A minibinder for a Bacillus GntR-family regulator

A phenylalanine, one helical turn from a tyrosine, marked the largely nonpolar site on the target, a GntR-family transcriptional regulator from Bacillus.

Target sequence: MPIPSNTPKPVRQTAKTIALEQIQKWIVEGILAPGEKINDDELAKALGVSRTPVREALQLLAVQGFVEMSPGKETRISQIEKNDVFKVYPPMAALQSTAAELAIENIQSSHLEEMAAINQQMKAAIDRNEIYEVLGLDKTFHDVMIDAADNEYIRNFTSVLHMHILRLEYLFFKSPQNSIEEHEQIIQACKEKDRKKAAELTYSNWIKPIQDIANKLM

Starting binder, 67 residues: SIYWDQLREIMRMFEAMMRVQFGATDDVVEEAREAGEEEGKDVNSLKSLVKALAAFFRVFMDRRARQ

Here is the predicted structure of the unmutated complex.
């Protein structure tokens, strides 16, 4: 009996993808601490996978700057400092501003409705002082714009930068800024199809956390 | 500039991602670095720094158009 050619593939995630996402989450949330030694066998056991997908995931995490790997040296979680905000926010501002420009031609009413709904959920989470929910909703808000920009480089680079930013927030800051009014202005610029204004407002939103400090360094 | 030097670690991460995940050649990576450094040599504000970073990223984003 021939195997049907239209048989759905099982699980959409490989063991490597599962390992990558879970280890990254542990790093971002500080469960795997900066500088901590990584034991491949212990990670594989905790994740219920073999060592090979764990090793592959760690290689990708090293490329992304979450893990330090060197021949002949112990593998460790990367170090991080409060001042790393000056490394990650400027490139995020550049990418997100560019994404806003590109997204304008693809923005539809469904995107605007989604952004507005996320902003209302964010306002409610702020009122309840749900810090980690606010951080997640802020990411989801900007991801609507990233998806509308529909550029794989922008999507990949911003995703990695977002995880570094979340790591900084989880470890050092735990008091996310209230961006509700800024988000409303971004939505309005998108409604008007104002490419330049959308880009400028998005730039300002992403640079605001470091703007005073970075201006002193210049 | 001093700002470009401070971002050097994150720029190396992006270069590595371009090589490993997107198959960028050394020539493309060097072109991107040169574009960012050219825009960054007179950086005197946060906005001009972000402009230099956008120049760096534009090389990678234009790669598909040149395909």
């Amino acid at each position: 009996m021939p195997i049907p050619s239209n048989t759905p593939k099982p699980v959409r995630q490989t063991a490597k993808t599962i390992a990558l996402e879970q280890i990254q989450k542990w790093i971002v949330e500080g469960i795997l601490a900066p500088g901590e030694k990584i034991n491949d066998d212990e990670l594989a056991k905790a994740l219920g996978v073999s060592r090979t997908p764990v090793r592959e995931a760690l290689q990708l995490l090293a490329v992304q700057g979450f893990v330090e790997m060197s021949p002949g040296k112990e593998t460790r979680i990367s170090q991080i400092e409060k001042n790393d905000v000056f490394k990650v926010y400027p490139p995020m501002a550049a990418l997100q501003s560019t994404a806003a420009e590109l997204a304008i031609e693809n923005i539809q009413s469904s995107h605007l409705e989604e952004m507005a709904a996320i902003n209302q959920q964010m306002k409610a989470a702020i009122d309840r002082n749900e810090i980690y929910e606010v951080l997640g909703l802020d990411k989801t808000f900007h991801d609507v714009m990233i998806d509308a920009a529909d550029n794989e480089y922008i999507r990949n680079f911003t995703s990695v930068l977002h995880m570094h930013i979340l790591r900084l927030e989880y470890l050092f800051f735990k008091s996310p800024q209230n961006s509700i009014e800024e988000h409303e202005q971004i939505i309005q610029a998108c409604k008007e199809k104002d490419r330049k204004k959308a880009a400028e407002l998005t730039y300002s939103n992403w640079i605001k956390p470091i703007q005073d400090i970075a201006n002193k360094l210049m | 500039s001093i700002y470009w030097d401070q971002l050097r670690e994150i720029m190396r991460m992006f270069e590595a991602m371009m090589r490993v995940q997107f198959g960028a050649t050394d020539d493309v990576v060097e072109e991107a670095r040169e574009a960012g450094e050219e825009e960054g040599k007179d950086v005197n504000s946060l906005k001009s720094l972000v402009k230099a970073l956008a120049a760096f990223f534009r090389v990678f984003m234009d790669r598909r158009a040149r395909q």

The binder laid helices 1 and 3 across this pair, Phe157 and Tyr153, and the target helix bearing Pro90 and Pro91. All structures and binding outcomes here were computed, not measured. Each mutant was made from and compared with the incumbent, the best design so far.

The first substitution, M18R, replaced a helix 1 methionine that lay against target Tyr153 and Phe157. Carrying it, the binder was severely impaired in predicted binding. No reliable pose emerged, plausibly because arginine brought a charge onto an aromatic patch that suited a nonpolar chain.

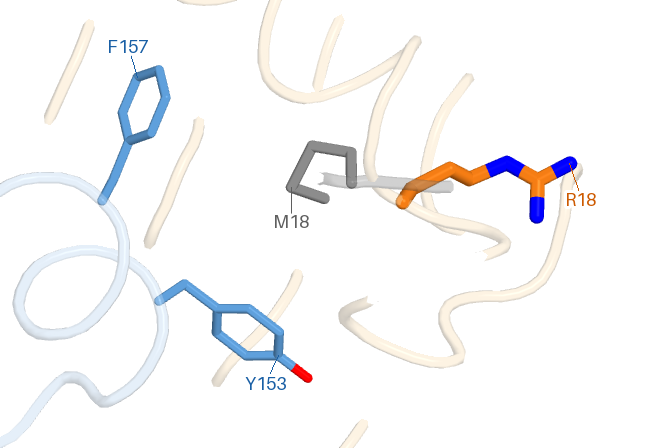
M18R beside Tyr153 and Phe157, with the old side chain gray, the new one orange and target residues blue. Each close-up shows one of several predicted models, with close polar atoms joined by dashes; the description keeps to bonds found in a majority of the models.

F60I changed a helix 3 phenylalanine that only grazed target Tyr153. This mutant showed far poorer modelled binding. Ile60 settled against Tyr153 and binder Leu53 reached target Ala94, but helix 3 lost contacts with Pro90 and Pro91. The branched side chain may have shifted how the helix sat.

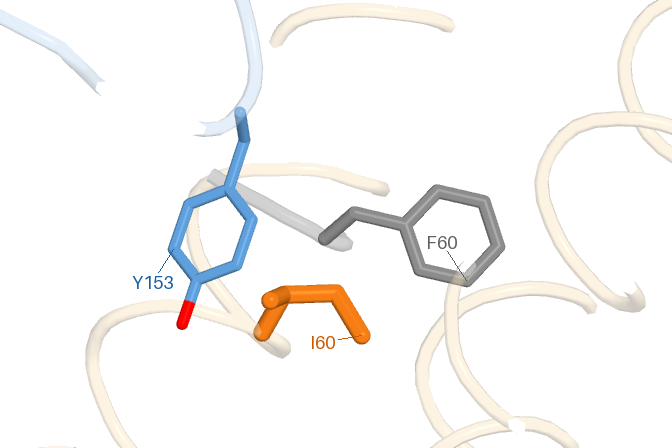
F60I beside target Tyr153.

V50T put a hydroxyl where binder Val50 nestled among target Pro90, Ala93, Ala94 and Tyr203. Predicted binding went down. Thr50 kept Ala94 and hydrogen-bonded to Tyr203 but left Pro90 and Ala93, while binder Leu46 lost target Ile207. The bond apparently did not repay the lost nonpolar packing.

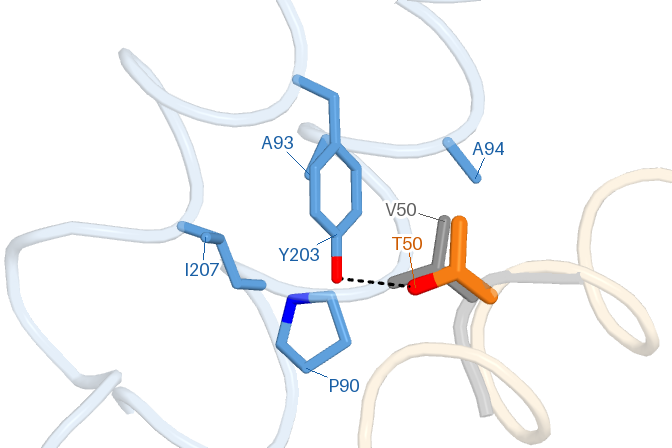
V50T among target Pro90, Ala93, Ala94 and Tyr203.

S45Y and L53V together changed a loop serine with no lasting target contact and a helix 3 leucine covering target Pro90 and Pro91. The affinity prediction pointed sharply down. The binder could not be placed reliably. Valine may have been too short to cover the prolines, but either substitution could have been responsible.

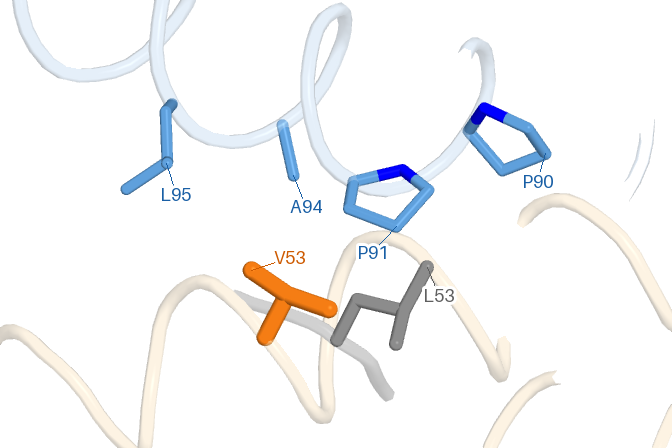
L53V near target Pro90, Pro91, Ala94 and Leu95.

S45I changed the same loop serine alone. Recognition of the target was expected to deteriorate greatly, again without a dependable pose. Contacts did not explain this. Serine often caps the start of a helix, a job neither isoleucine nor tyrosine would have done well ahead of helix 3.

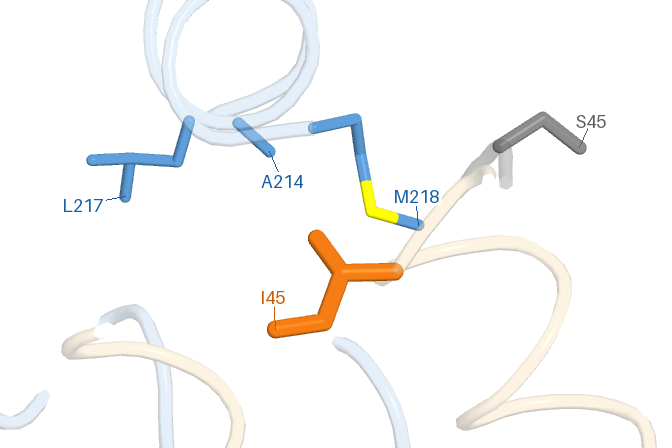
S45I, laid onto the earlier pose, near target Ala214, Leu217 and Met218.

L46K and R64K altered opposite ends of helix 3. Leu46 had touched target Ile207, Gln211 and Ala214, while Arg64 had met Tyr153 and formed a salt bridge with Glu152. With both lysines, the binder was impaired in computed binding. Lys46 touched Tyr203 instead, Lys64 kept only Tyr153, and helix 3 lost contacts with both target prolines. Lost packing, the lost bridge or both may have mattered.

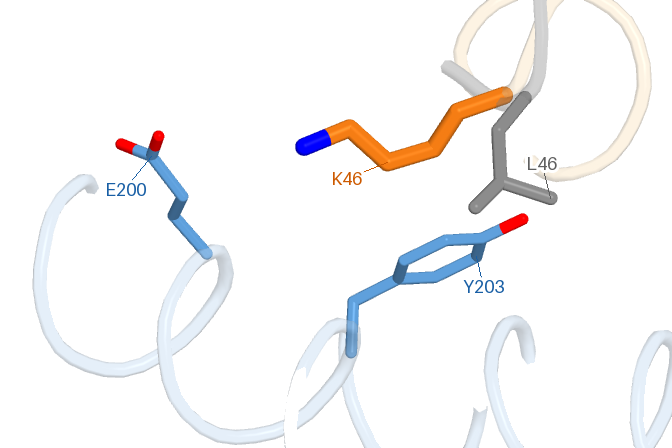
L46K near target Glu200 and Tyr203, with the old binder laid onto the new pose.

M13F replaced a helix 1 methionine that brushed target Val63, Gln64 and Leu161. The mutant showed far better predicted binding and became the incumbent. Phe13 rested on Gln64, which also gained a hydrogen bond from binder Gln21. Binder Phe22 reached target Phe157 and binder Lys47 reached Tyr203, although the Arg64 salt bridge disappeared. These scattered changes suggested better overall seating, beyond anything the ring itself touched.

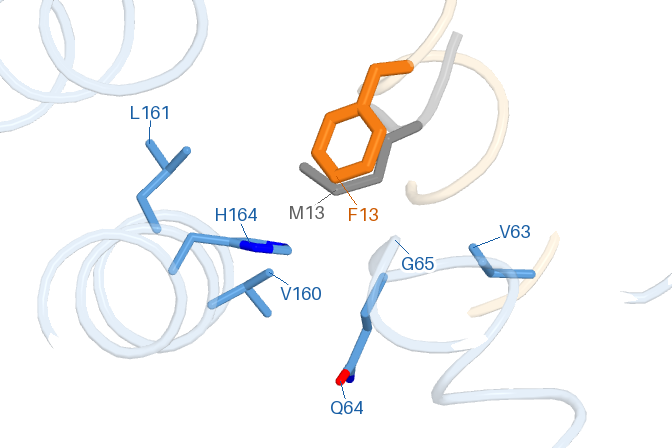
M13F near target Val63, Gln64, Val160 and Leu161.

R64K was next made alone, with binder Arg64 now touching only target Tyr153. Modelled binding stayed about level, and the incumbent kept arginine. Lys64 had no persistent partner; binder Met61 gained target Leu102, and binder Leu46 lost Ile210. This cast suspicion on L46K in the earlier pair, though that background still had the salt bridge to lose.

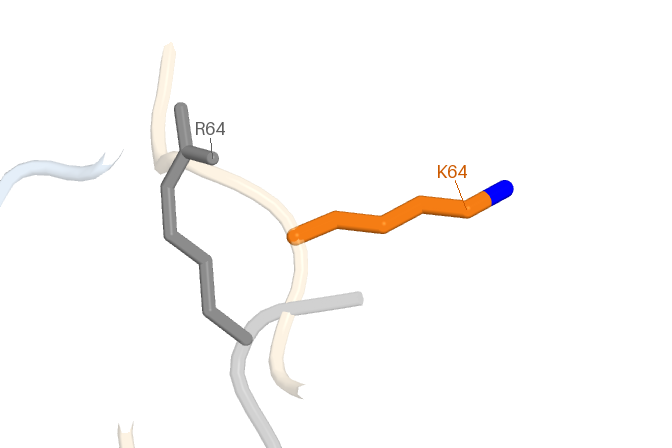
R64K, with the old binder laid onto the new pose and no target residue close enough to draw.

V50L enlarged the binder valine facing target Pro90, Ala93, Ala94 and Tyr203. Predicted affinity registered a steep drop. Leu50 reached Ile207 but left both alanines, and the recently gained contacts of binder Phe22 and Lys47 vanished. Taken with V50T, this suggested a recess selective for both size and nonpolar character.

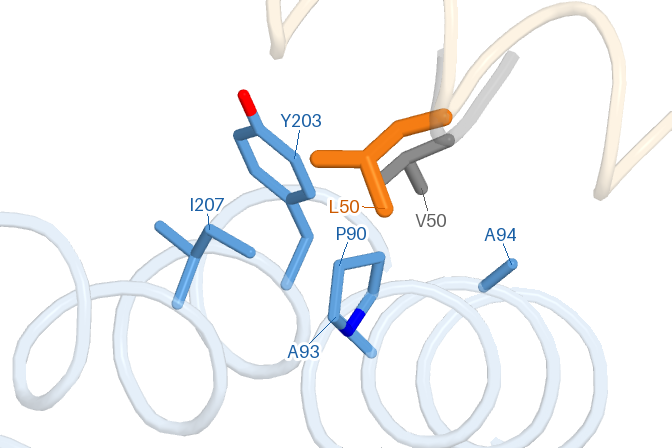
V50L among target Pro90, Ala93, Ala94, Tyr203 and Ile207.

M17F replaced the helix 1 methionine lying across target Val63, Phe157 and Val160. Recognition was predicted to deteriorate. Phe17 kept those partners and added Gln64, but binder Gln21 lost its hydrogen bonds to Gln64 and Asn156, and binder Phe22 left Phe157. The rigid ring probably crowded its neighbours.

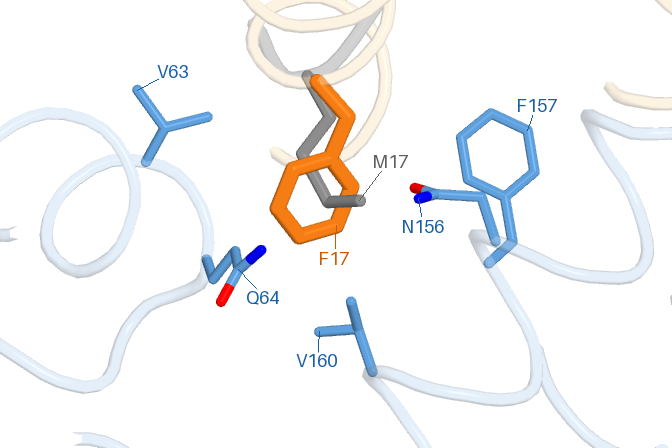
M17F among target Val63, Gln64, Asn156, Phe157 and Val160.

A16F and F22N changed a helix 1 alanine that skimmed target Val63 and a phenylalanine spanning Glu152, Tyr153, Asn156 and Phe157. Carrying both, the binder was greatly impaired in modelled binding. Phe16 pressed on Val63, but Asn22 scarcely reached the target, and binder Gln21 lost its bond to Asn156. Removing the ring was the likelier cause, though it was not isolated.

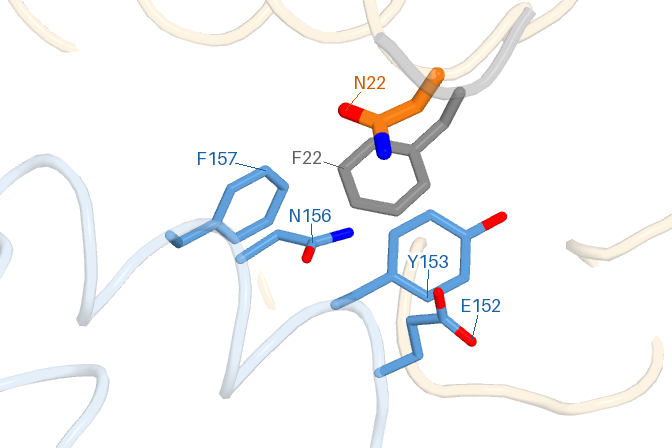
F22N beside target Glu152, Tyr153, Asn156 and Phe157.

F13Q and R64M replaced the binder's ring on target Gln64 and its arginine on Tyr153. This mutant showed better predicted binding, and both substitutions passed into the incumbent. Gln13 only brushed Val63, Met64 kept Tyr153, and binder Met17 gained Gln64. A ring at position 13 was evidently dispensable. Uncharged methionine may have suited Tyr153, but neither substitution could be credited alone.

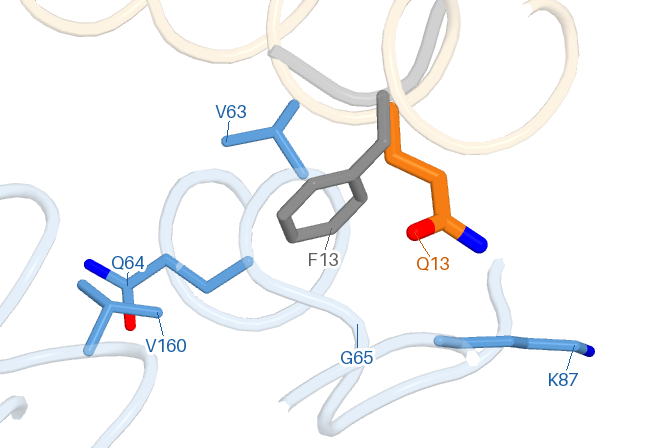
F13Q near target Val63, Gln64, Lys87 and Val160.

I10Q and F57H changed a helix 1 isoleucine touching target Lys87 and Pro91 and a helix 3 phenylalanine touching Pro91, Ala94, Leu95 and Phe157. Computed binding fell steeply, and no trustworthy pose remained. Burying two polar side chains at the nonpolar centre was probably costly, although their shares were unknown.

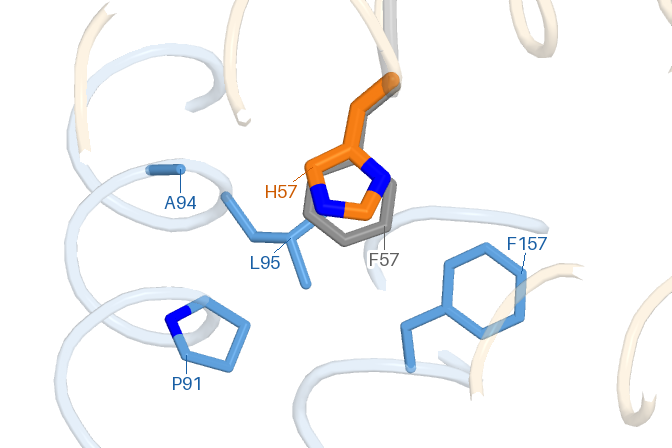
F57H, laid onto the earlier pose, among target Pro91, Ala94, Leu95 and Phe157.

F22H and K47W replaced the binder's ring against target Tyr153, Asn156 and Phe157 and its lysine against Tyr203. The affinity prediction came out far lower. Trp47 retained Tyr203, but His22 lost Phe157, binder Gln21 lost its Asn156 bond, and binder Gln6 lost a hydrogen bond to the backbone of target Phe86. The echo of F22N suggested that polarity at position 22 hurt, without clearing the tryptophan.

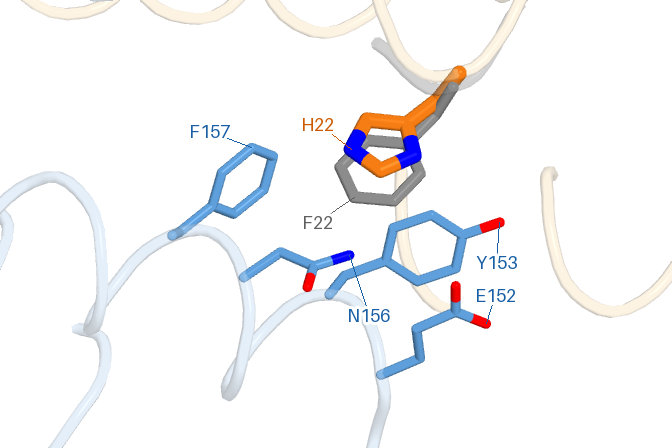
F22H beside target Glu152, Tyr153, Asn156 and Phe157.

A16F returned with F57V, changing the binder's alanine near target Val63 and its ring across Pro91, Ala94, Leu95 and Phe157. Recognition was expected to deteriorate. Phe16 again met Val63, Val57 reached only Leu95, and binder Glu9 lost its salt bridge to target Lys87. Valine probably underfilled the centre, though A16F was never tested alone.

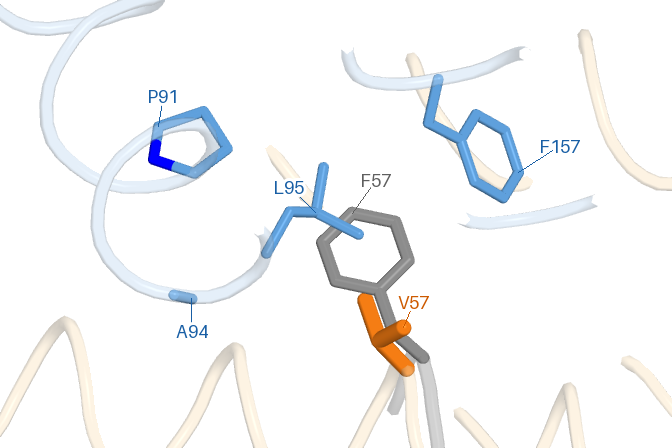
F57V among target Pro91, Ala94, Leu95 and Phe157.

The best design was therefore the mutant made by F13Q and R64M. It differed from the start by M13Q and R64M and ranked far above it in predicted binding, with a confidently modelled interface.

Final sequence: SIYWDQLREIMRQFEAMMRVQFGATDDVVEEAREAGEEEGKDVNSLKSLVKALAAFFRVFMDRMARQ

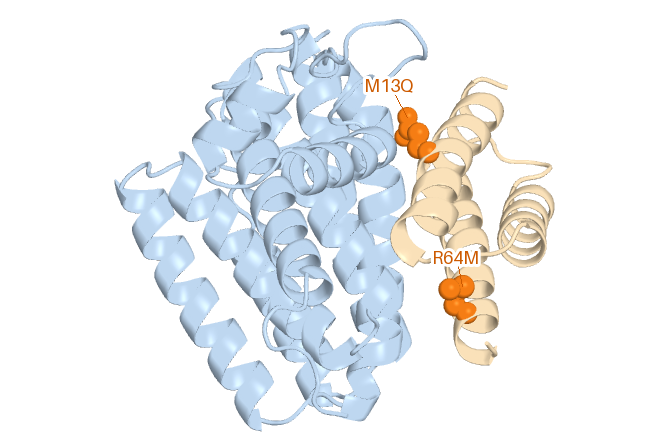
The final complex, with the target pale blue, the binder pale orange and side chains differing from the start as orange spheres.

The predictions favored a nonpolar binder core: Ile10, Phe14, Leu53 and Phe57 around target Pro91, flexible Met17 and Met18 with aromatic Phe22 against Phe157, compact Val50 at the alanines, and Leu46 at one end. Support for Ile10, Phe22, Leu46, Leu53 and Phe57 came from paired substitutions, and for Phe14 from contacts only. At the rim, binder Glu9 and Arg58 paired with target Lys87 and Glu101, while binder Gln6 and Gln21 supplied hydrogen bonds.

The predictions also favored Gln13 together with Met64, and keeping Ser45 and Phe60 despite their sparse initial contacts. They disfavored charge or polarity in the core, extra bulk at binder positions 17 and 50, and local contacts gained at the expense of the surrounding interface.